Engineer: Which surface does this nanobody cover? Its target is a chemotaxis protein from Campylobacterales.

Target sequence: MAIDNSSYDSLENTYVKIQEFFDKNQLKAEHSAMIVKHEELAELLESFDVEALEEQSKDINALHKQLDEIKEVSEKIVENLNDVGDSVSSATKVASGLDEVFLKITKIIV

Starting nanobody: DVQLVESGGGLVQPGGSLRLSCAASESDLSGYSIAWYRQGPGEQRELVAVIINEELTAYADSVKGRFTISRDNAKNMVYLLMSNLRPEDTAVYYCNRWGGDPWGQGTQVTVSS

Co-folded model of the target and the binder:
Amino acid sequence: MAIDNSSYDSLENTYVKIQEFFDKNQLKAEHSAMIVKHEELAELLESFDVEALEEQSKDINALHKQLDEIKEVSEKIVENLNDVGDSVSSATKVASGLDEVFLKITKIIV
Amino acid sequence: DVQLVESGGGLVQPGGSLRLSCAASESDLSGYSIAWYRQGPGEQRELVAVIINEELTAYADSVKGRFTISRDNAKNMVYLLMSNLRPEDTAVYYCNRWGGDPWGQGTQVTVSS
């Protein structure tokens, strides 16, 4: 059965959508957290390897549930970016969402 | 790339404590997720603890309750407080940004009975 990369694809899409947000908006000091965490997401994507995680997993069903949760959070980040109006409020929600992604990935790896 | 320097390792008896430090010379660490890793003799490097922003932390099961990761943004430092040390905690300890810069030299922790 082929490896399901939908969690990776969702994170990559989130990365691209955040970059598009930067391209469309005048950035202010309140965007600094999102800017830093966007950089961290880029580095995460370079090392995020679902096939390797599955090969090392002692409980594949738990891993798949965790990956689905990451995908769900990632998709919610994109929804918050699509909020029409205040770009500062969107940046705050995105930064918090990225923290949740990072925590969930950390818990898989440890 | 951010250059991080580890310090604070040493020789300690079982049950003892050490505080490791992670410093950056030219970069502000605030906002970044910082992780501690360790590599024991003949072992692969393993993630020990991570601090995500000021409030979110995660720990490997082997160190939960004994190790505490923290940061001091005013001093631009991240710390790993290790308590109740055991011989199996013997390793070279490294800090790195989550997702990772090149590894530094690390700091040796030796717990000897």

Analyst: It covers a mostly helical face, including V36, E39, E40 and L44 on one stretch and D99 through V110 on another, where acidic side chains border hydrophobic ones. Numbering is sequential along each chain, with no antibody scheme. All structures and effects on binding here are computed rather than measured.

Engineer: The binder's S33, in CDR1, hydrogen-bonds to the target's E40 through both backbone and side chain. Is S33N likely to harm binding?

Analyst: Yes, likely harmful. No reliable pose emerges, so the new contacts are unknown. Asparagine's longer amide may not fit where the hydroxyl sits. The starting design remains our template, the best design so far.

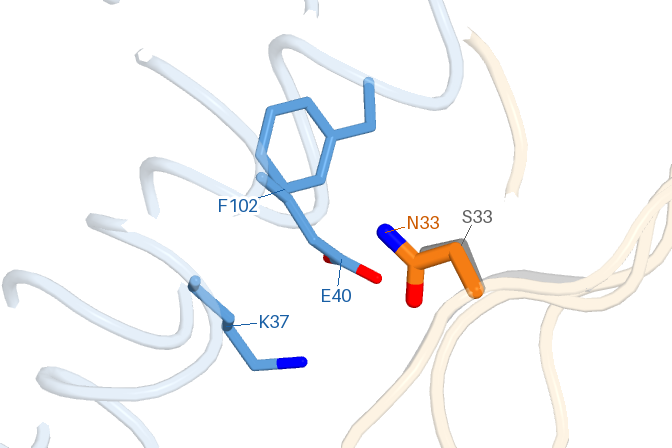
S33N overlaid on the earlier pose near K37, E40 and F102, with the old side chain gray, the new one orange and target residues blue. The close-ups each come from a single predicted structure, whose polar contacts are dashed; the description keeps to bonds found in a majority of the models.

Engineer: In CDR3, R97 forms a salt bridge with the target's E39. Might R97M be expected to bind more poorly?

Analyst: Yes, far poorer binding is expected, and the model cannot place the mutant confidently. Methionine is long but uncharged, which suggests that the positive charge matters beside this acidic patch.

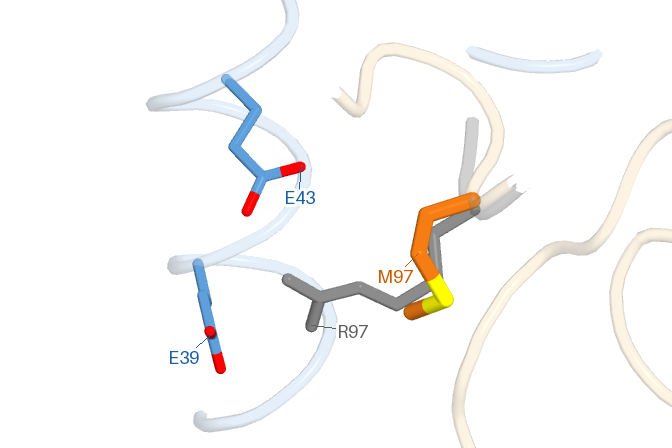
R97M overlaid on the earlier pose, with the target's E39 and E43.

Engineer: Choose a label for G31W/Y32F/S33V/I52L: beneficial, detrimental or neutral. On the target, G31 grazes V36, K37 and E40; Y32 packs against V36 and E40 and hydrogen-bonds to E39; S33 holds E40; and I52 rests on D99, F102 and L103.

Analyst: Strongly detrimental, by prediction, with no dependable pose. Two hydrogen-bonding hydroxyls disappear as a bulky ring arrives, but no single substitution can be blamed.

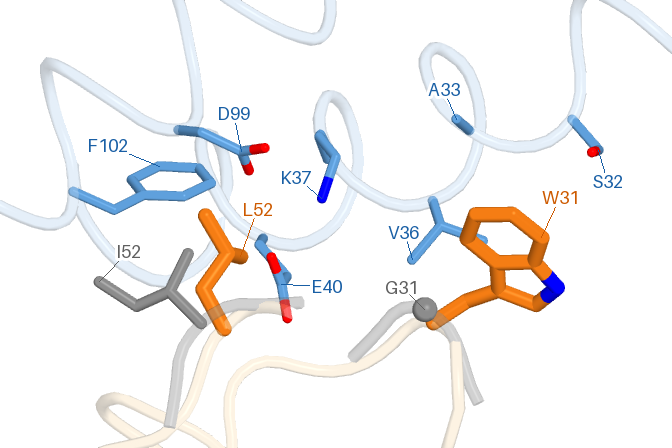
G31W and I52L overlaid on the earlier pose, near the target's V36, K37, E40, D99 and F102.

Engineer: CDR3's G99 only brushes the target's E43. After G99L, does binding go down?

Analyst: No, it is predicted to go up. Leucine packs against the target's L44, probably covering hydrophobic surface that glycine cannot reach. The binder's G31 gains a backbone hydrogen bond to K37, although Y32 loses its packing on E40, and W98 on L44. G99L joins the template.

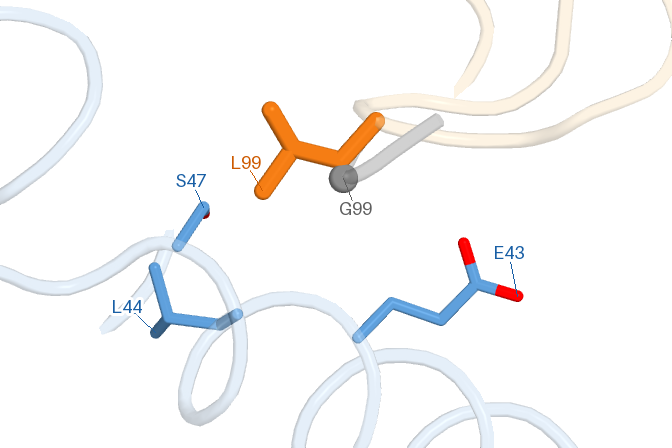
G99L beside the target's E43, L44 and S47.

Engineer: Y32 still lies against the target's V36. What would you anticipate from Y32R?

Analyst: A large decline in predicted binding. Arginine forms salt bridges with the target's E43 and E46, but the pose shifts, and the bonds from S33 to E40 and G31 to K37 vanish. The new charge pairs seem to pull CDR1 away from a better arrangement.

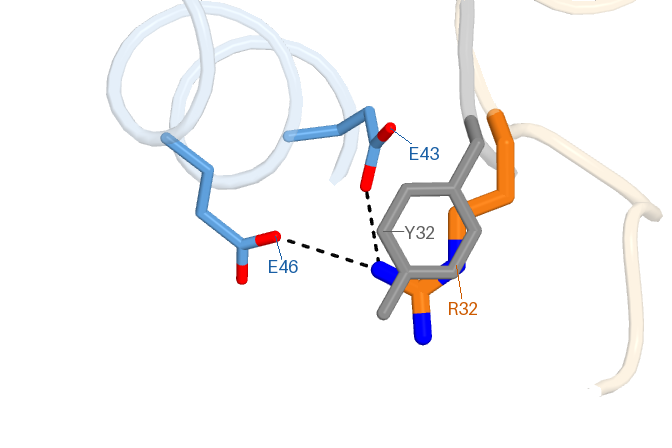
Y32R with the target's E43 and E46, the old binder overlaid on the new pose.

Engineer: Back at S33, which bonds twice to the target's E40, is S33M likely to hurt?

Analyst: Yes, likely very harmful. The nanobody adopts a different pose, with methionine against the target's L44. A long side chain without a hydroxyl presumably cannot sustain the close fit to E40.

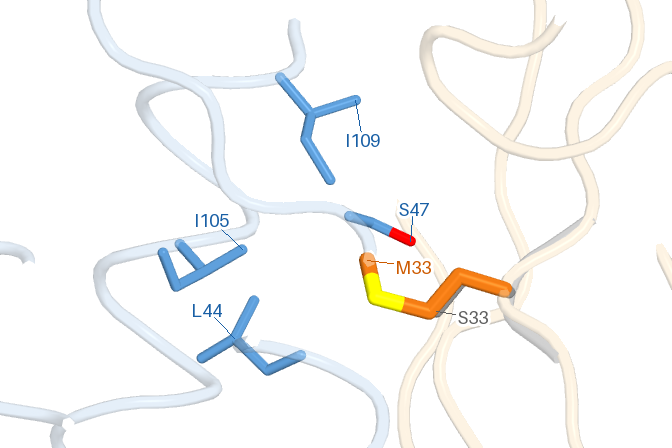
S33M near the target's L44, S47, I105 and I109, the old binder overlaid on the new pose.

Engineer: The binder's D101, in CDR3, starts out near the like-charged E43 but has no stable target contact in this template. Might D101M bind more poorly?

Analyst: No, binding should be similar. Methionine finds no partner either, so this position seems to contribute little. The contacts from G31 to the target's K37 and W98 to T106 drop out at no evident cost. The template keeps D101.

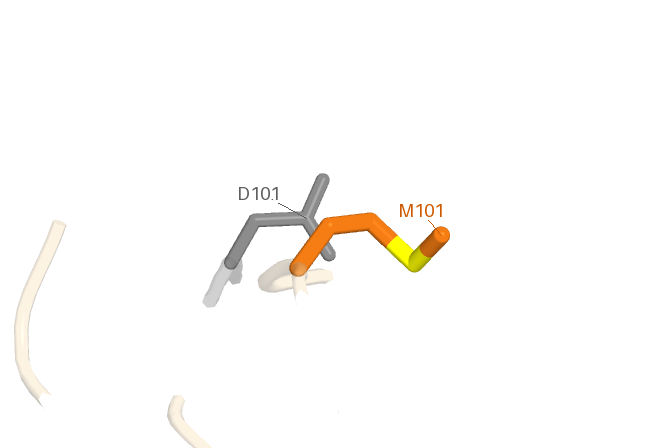
D101M, with no target residue close enough to draw.

Engineer: With L99 in the template and S33 still bonded to the target's E40, which label fits S33N?

Analyst: Detrimental, and this time the predicted loss is large. Again no trustworthy pose appears. The improved CDR3 apparently cannot compensate for disturbing this part of CDR1.

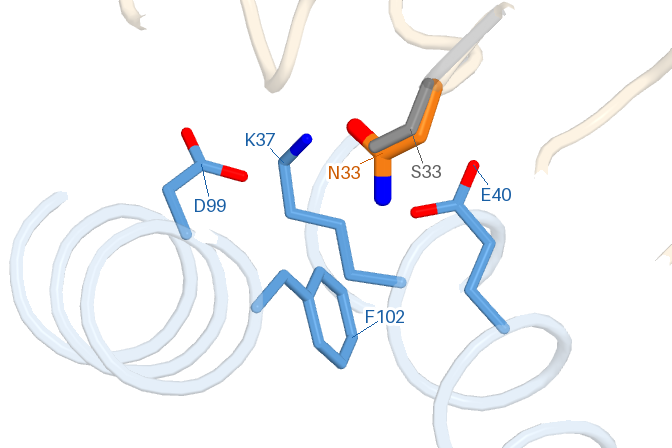
S33N overlaid on the earlier pose, with the target's K37, E40, D99 and F102.

Engineer: L99 packs against the target's L44. Does L99N lower binding?

Analyst: No, it stays about level in the predictions. Asparagine only skims E43, L44 and S47, but the binder's W98 regains L44 while losing its packing on T106, and R97 again pairs with E39. Those adjustments may compensate, so position 99 need not be hydrophobic. Leucine stays.

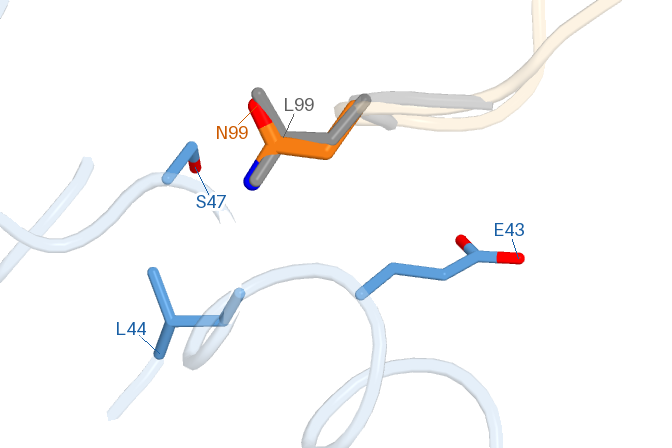
L99N beside the target's E43, L44 and S47.

Engineer: In CDR2, I52 sits against the target's D99, F102 and L103. What would you expect from I52L alone?

Analyst: Essentially no change in computed binding. Leucine keeps F102 and L103, and both its backbone and S33 gain hydrogen bonds to K37, while G31 loses its own and W98 its packing on T106. Either isomer seems to suit this hydrophobic patch. The template retains isoleucine.

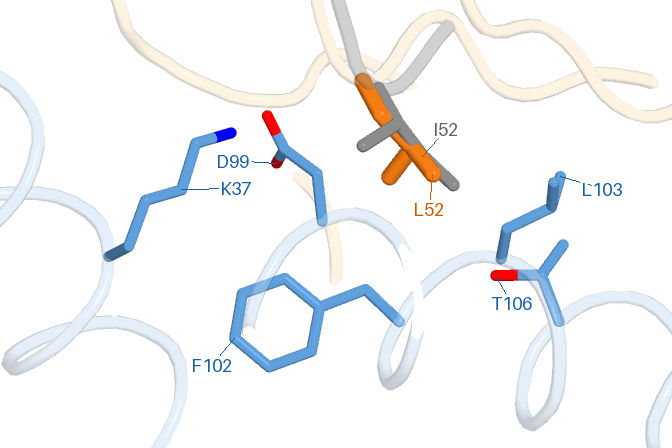
I52L among the target's K37, D99, F102, L103 and T106.

Engineer: Returning to L99 and its contact with the target's L44, is L99R likely to be harmful?

Analyst: Yes, likely by a wide margin. Arginine pairs with the target's D23 in a shifted pose, and the binder loses contacts with V36, K37 and I109. As with Y32R, an added positive charge may favor a competing arrangement.

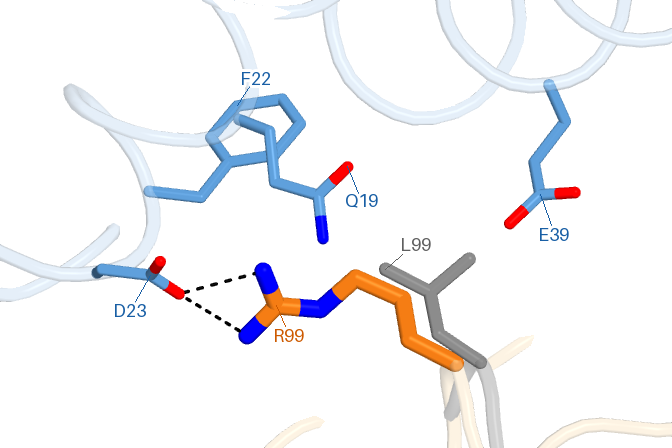
L99R with the target's Q19, F22, D23 and E39, the old binder overlaid on the new pose.

Engineer: CDR2's T57 hardly reaches the target's L103. Might T57V weaken binding?

Analyst: No, it should be much the same. Valine is similar in shape and just as peripheral, so the hydroxyl appears dispensable. G31's bond to the target's K37 lapses, and the template is unchanged.

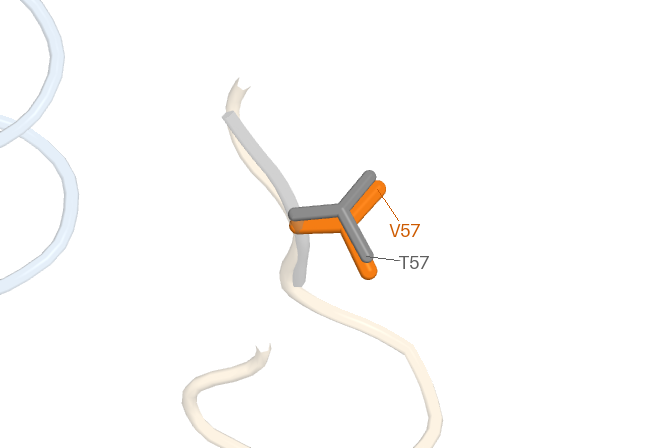
T57V, with no target residue near enough to show.

Engineer: G31 offers the target's K37 a backbone hydrogen bond. Is G31F beneficial, detrimental or neutral?

Analyst: Beneficial, as modelled. That bond survives, and the ring packs against the target's S32, A33 and V36. Their small side chains probably leave room for a broad nonpolar face. G31F enters the template.

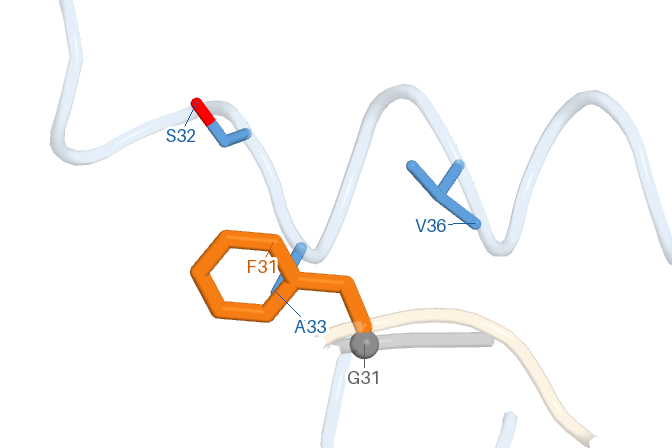
G31F against the target's S32, A33 and V36.

Engineer: In CDR2, N53 hydrogen-bonds to the target's D99. Does binding fall with N53T?

Analyst: No, it is predicted to rise. Threonine packs against D99 instead of bonding to it. Its compact, branched shape may fit better, though the contacts alone don't explain the gain. N53T is carried forward.

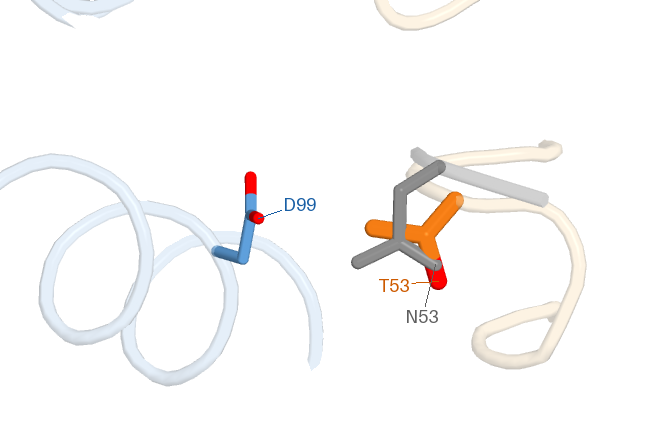
N53T beside the target's D99.

Engineer: What do you anticipate for Y32N/T57I/Y59E/L99V? On the target, Y32 contacts V36, T57 grazes L103 and K107, Y59 grazes V110, and L99 now lies against E43 and L44.

Analyst: A decline in expected binding. The pose moves: N32 hydrogen-bonds to E43, V99 meets I108, and I57 and E59 make no lasting contact. The binder's F31 loses S32, A33 and K37, which may outweigh the new contacts, but the substitutions' separate effects are unknown.

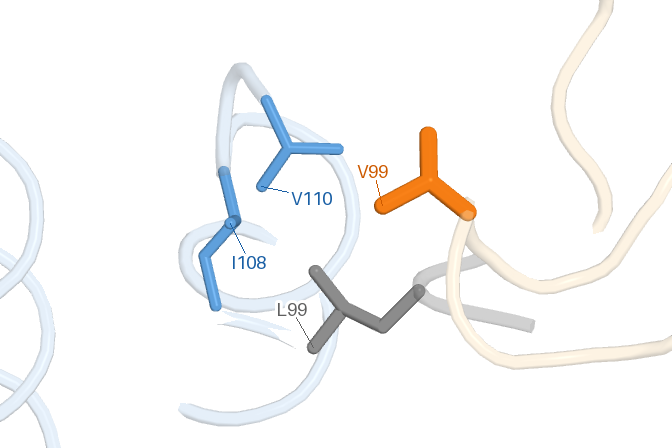
L99V near the target's I108 and V110, the old binder overlaid on the new pose.

Engineer: Is F31L/A58R/R97F/W98D likely to harm binding? F31 covers the target's S32, A33 and V36 and bonds to K37, while A58 brushes T106 and K107. R97 now pairs with E43, and W98 packs against F102, I105, T106 and I109.

Analyst: Yes, likely severely, and no convincing pose remains. Plausibly, losing the salt bridge and putting a carboxylate against hydrophobic residues both hurt, although this mutant cannot separate its substitutions.

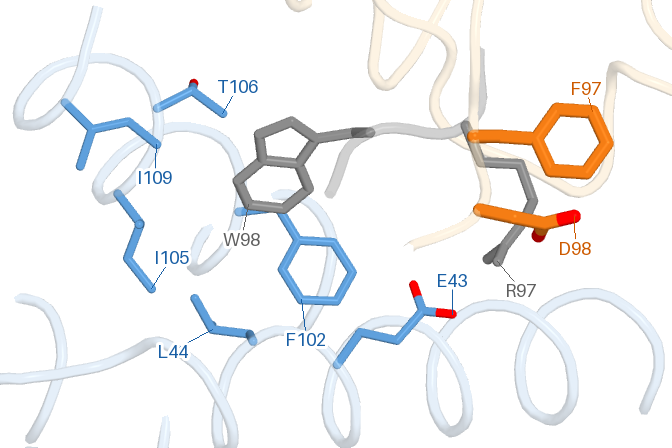
R97F and W98D overlaid on the earlier pose, with the target's E43, L44, F102, I105, T106 and I109.

Engineer: Take F31 alone, with its ring on the target's S32, A33 and V36 and its backbone bonded to K37. Might F31Q bind more poorly?

Analyst: Yes, poorer binding is expected. Glutamine reaches the same three residues and adds a hydrogen bond to S32, but the backbone bond to K37 goes. A flexible polar chain probably covers this patch less well than a ring. Phenylalanine stays.

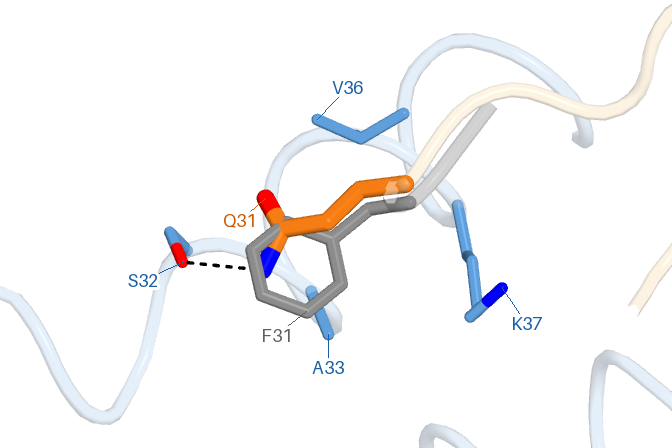
F31Q with the target's S32, A33, V36 and K37.

Engineer: How would you label L29I/Y32M/S33T/I34M, all in CDR1? L29 and I34 have no persistent target contact, Y32 leans on V36, and S33 bonds twice to E40.

Analyst: Beneficial, according to the predictions. T33 preserves both bonds to E40, presumably because it retains a short reach and a hydroxyl. M32 only skims V36 and E40, while I29 and M34 stay out of contact. Elsewhere, the binder's A60 gains packing on V110, and W98 on L44. The loop may sit better, but the credit belongs to the whole set, which joins the template.

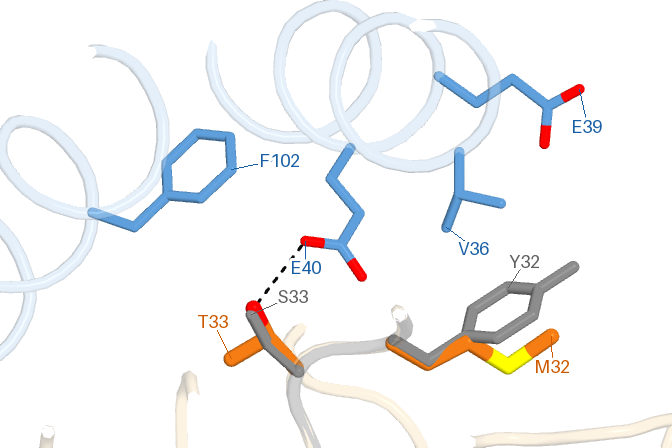
Y32M and S33T near the target's V36, E39, E40 and F102.

Engineer: Which design comes out best overall?

Analyst: This one, carrying L29I/G31F/Y32M/S33T/I34M/N53T/G99L. It has a confidently modelled interface and is predicted to bind far better than the start.

Final sequence: DVQLVESGGGLVQPGGSLRLSCAASESDISFMTMAWYRQGPGEQRELVAVIITEELTAYADSVKGRFTISRDNAKNMVYLLMSNLRPEDTAVYYCNRWLGDPWGQGTQVTVSS

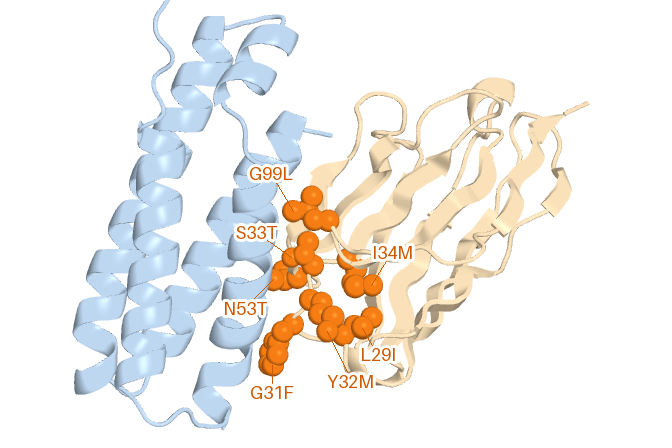
The final complex, with the target pale blue, the binder pale orange and side chains that differ from the start as orange spheres.

Engineer: So what does this target want from a binder?

Analyst: The predictions favor a small hydroxyl side chain at binder position 33 for the target's E40, and arginine at 97 for E39 or E43. Around these, they favor phenylalanine at 31 over S32, A33 and V36, isoleucine or leucine at 52 against F102 and L103, and threonine at 53 beside D99. Position 99 does well with a medium-sized, uncharged residue, leucine or asparagine, near L44.

The binder's W98 spans L44, F102, I105, T106 and I109, while L47, V50, A58 and A60 cover T106, I109 and V110. These nonpolar contacts look worth preserving, though none is probed alone. Positions 57 and 101 appear more forgiving.

The predictions argue against longer side chains at 33, glutamine at 31, removing the charge at 97, and adding arginine at 32 or 99, where new salt bridges come with a displaced pose.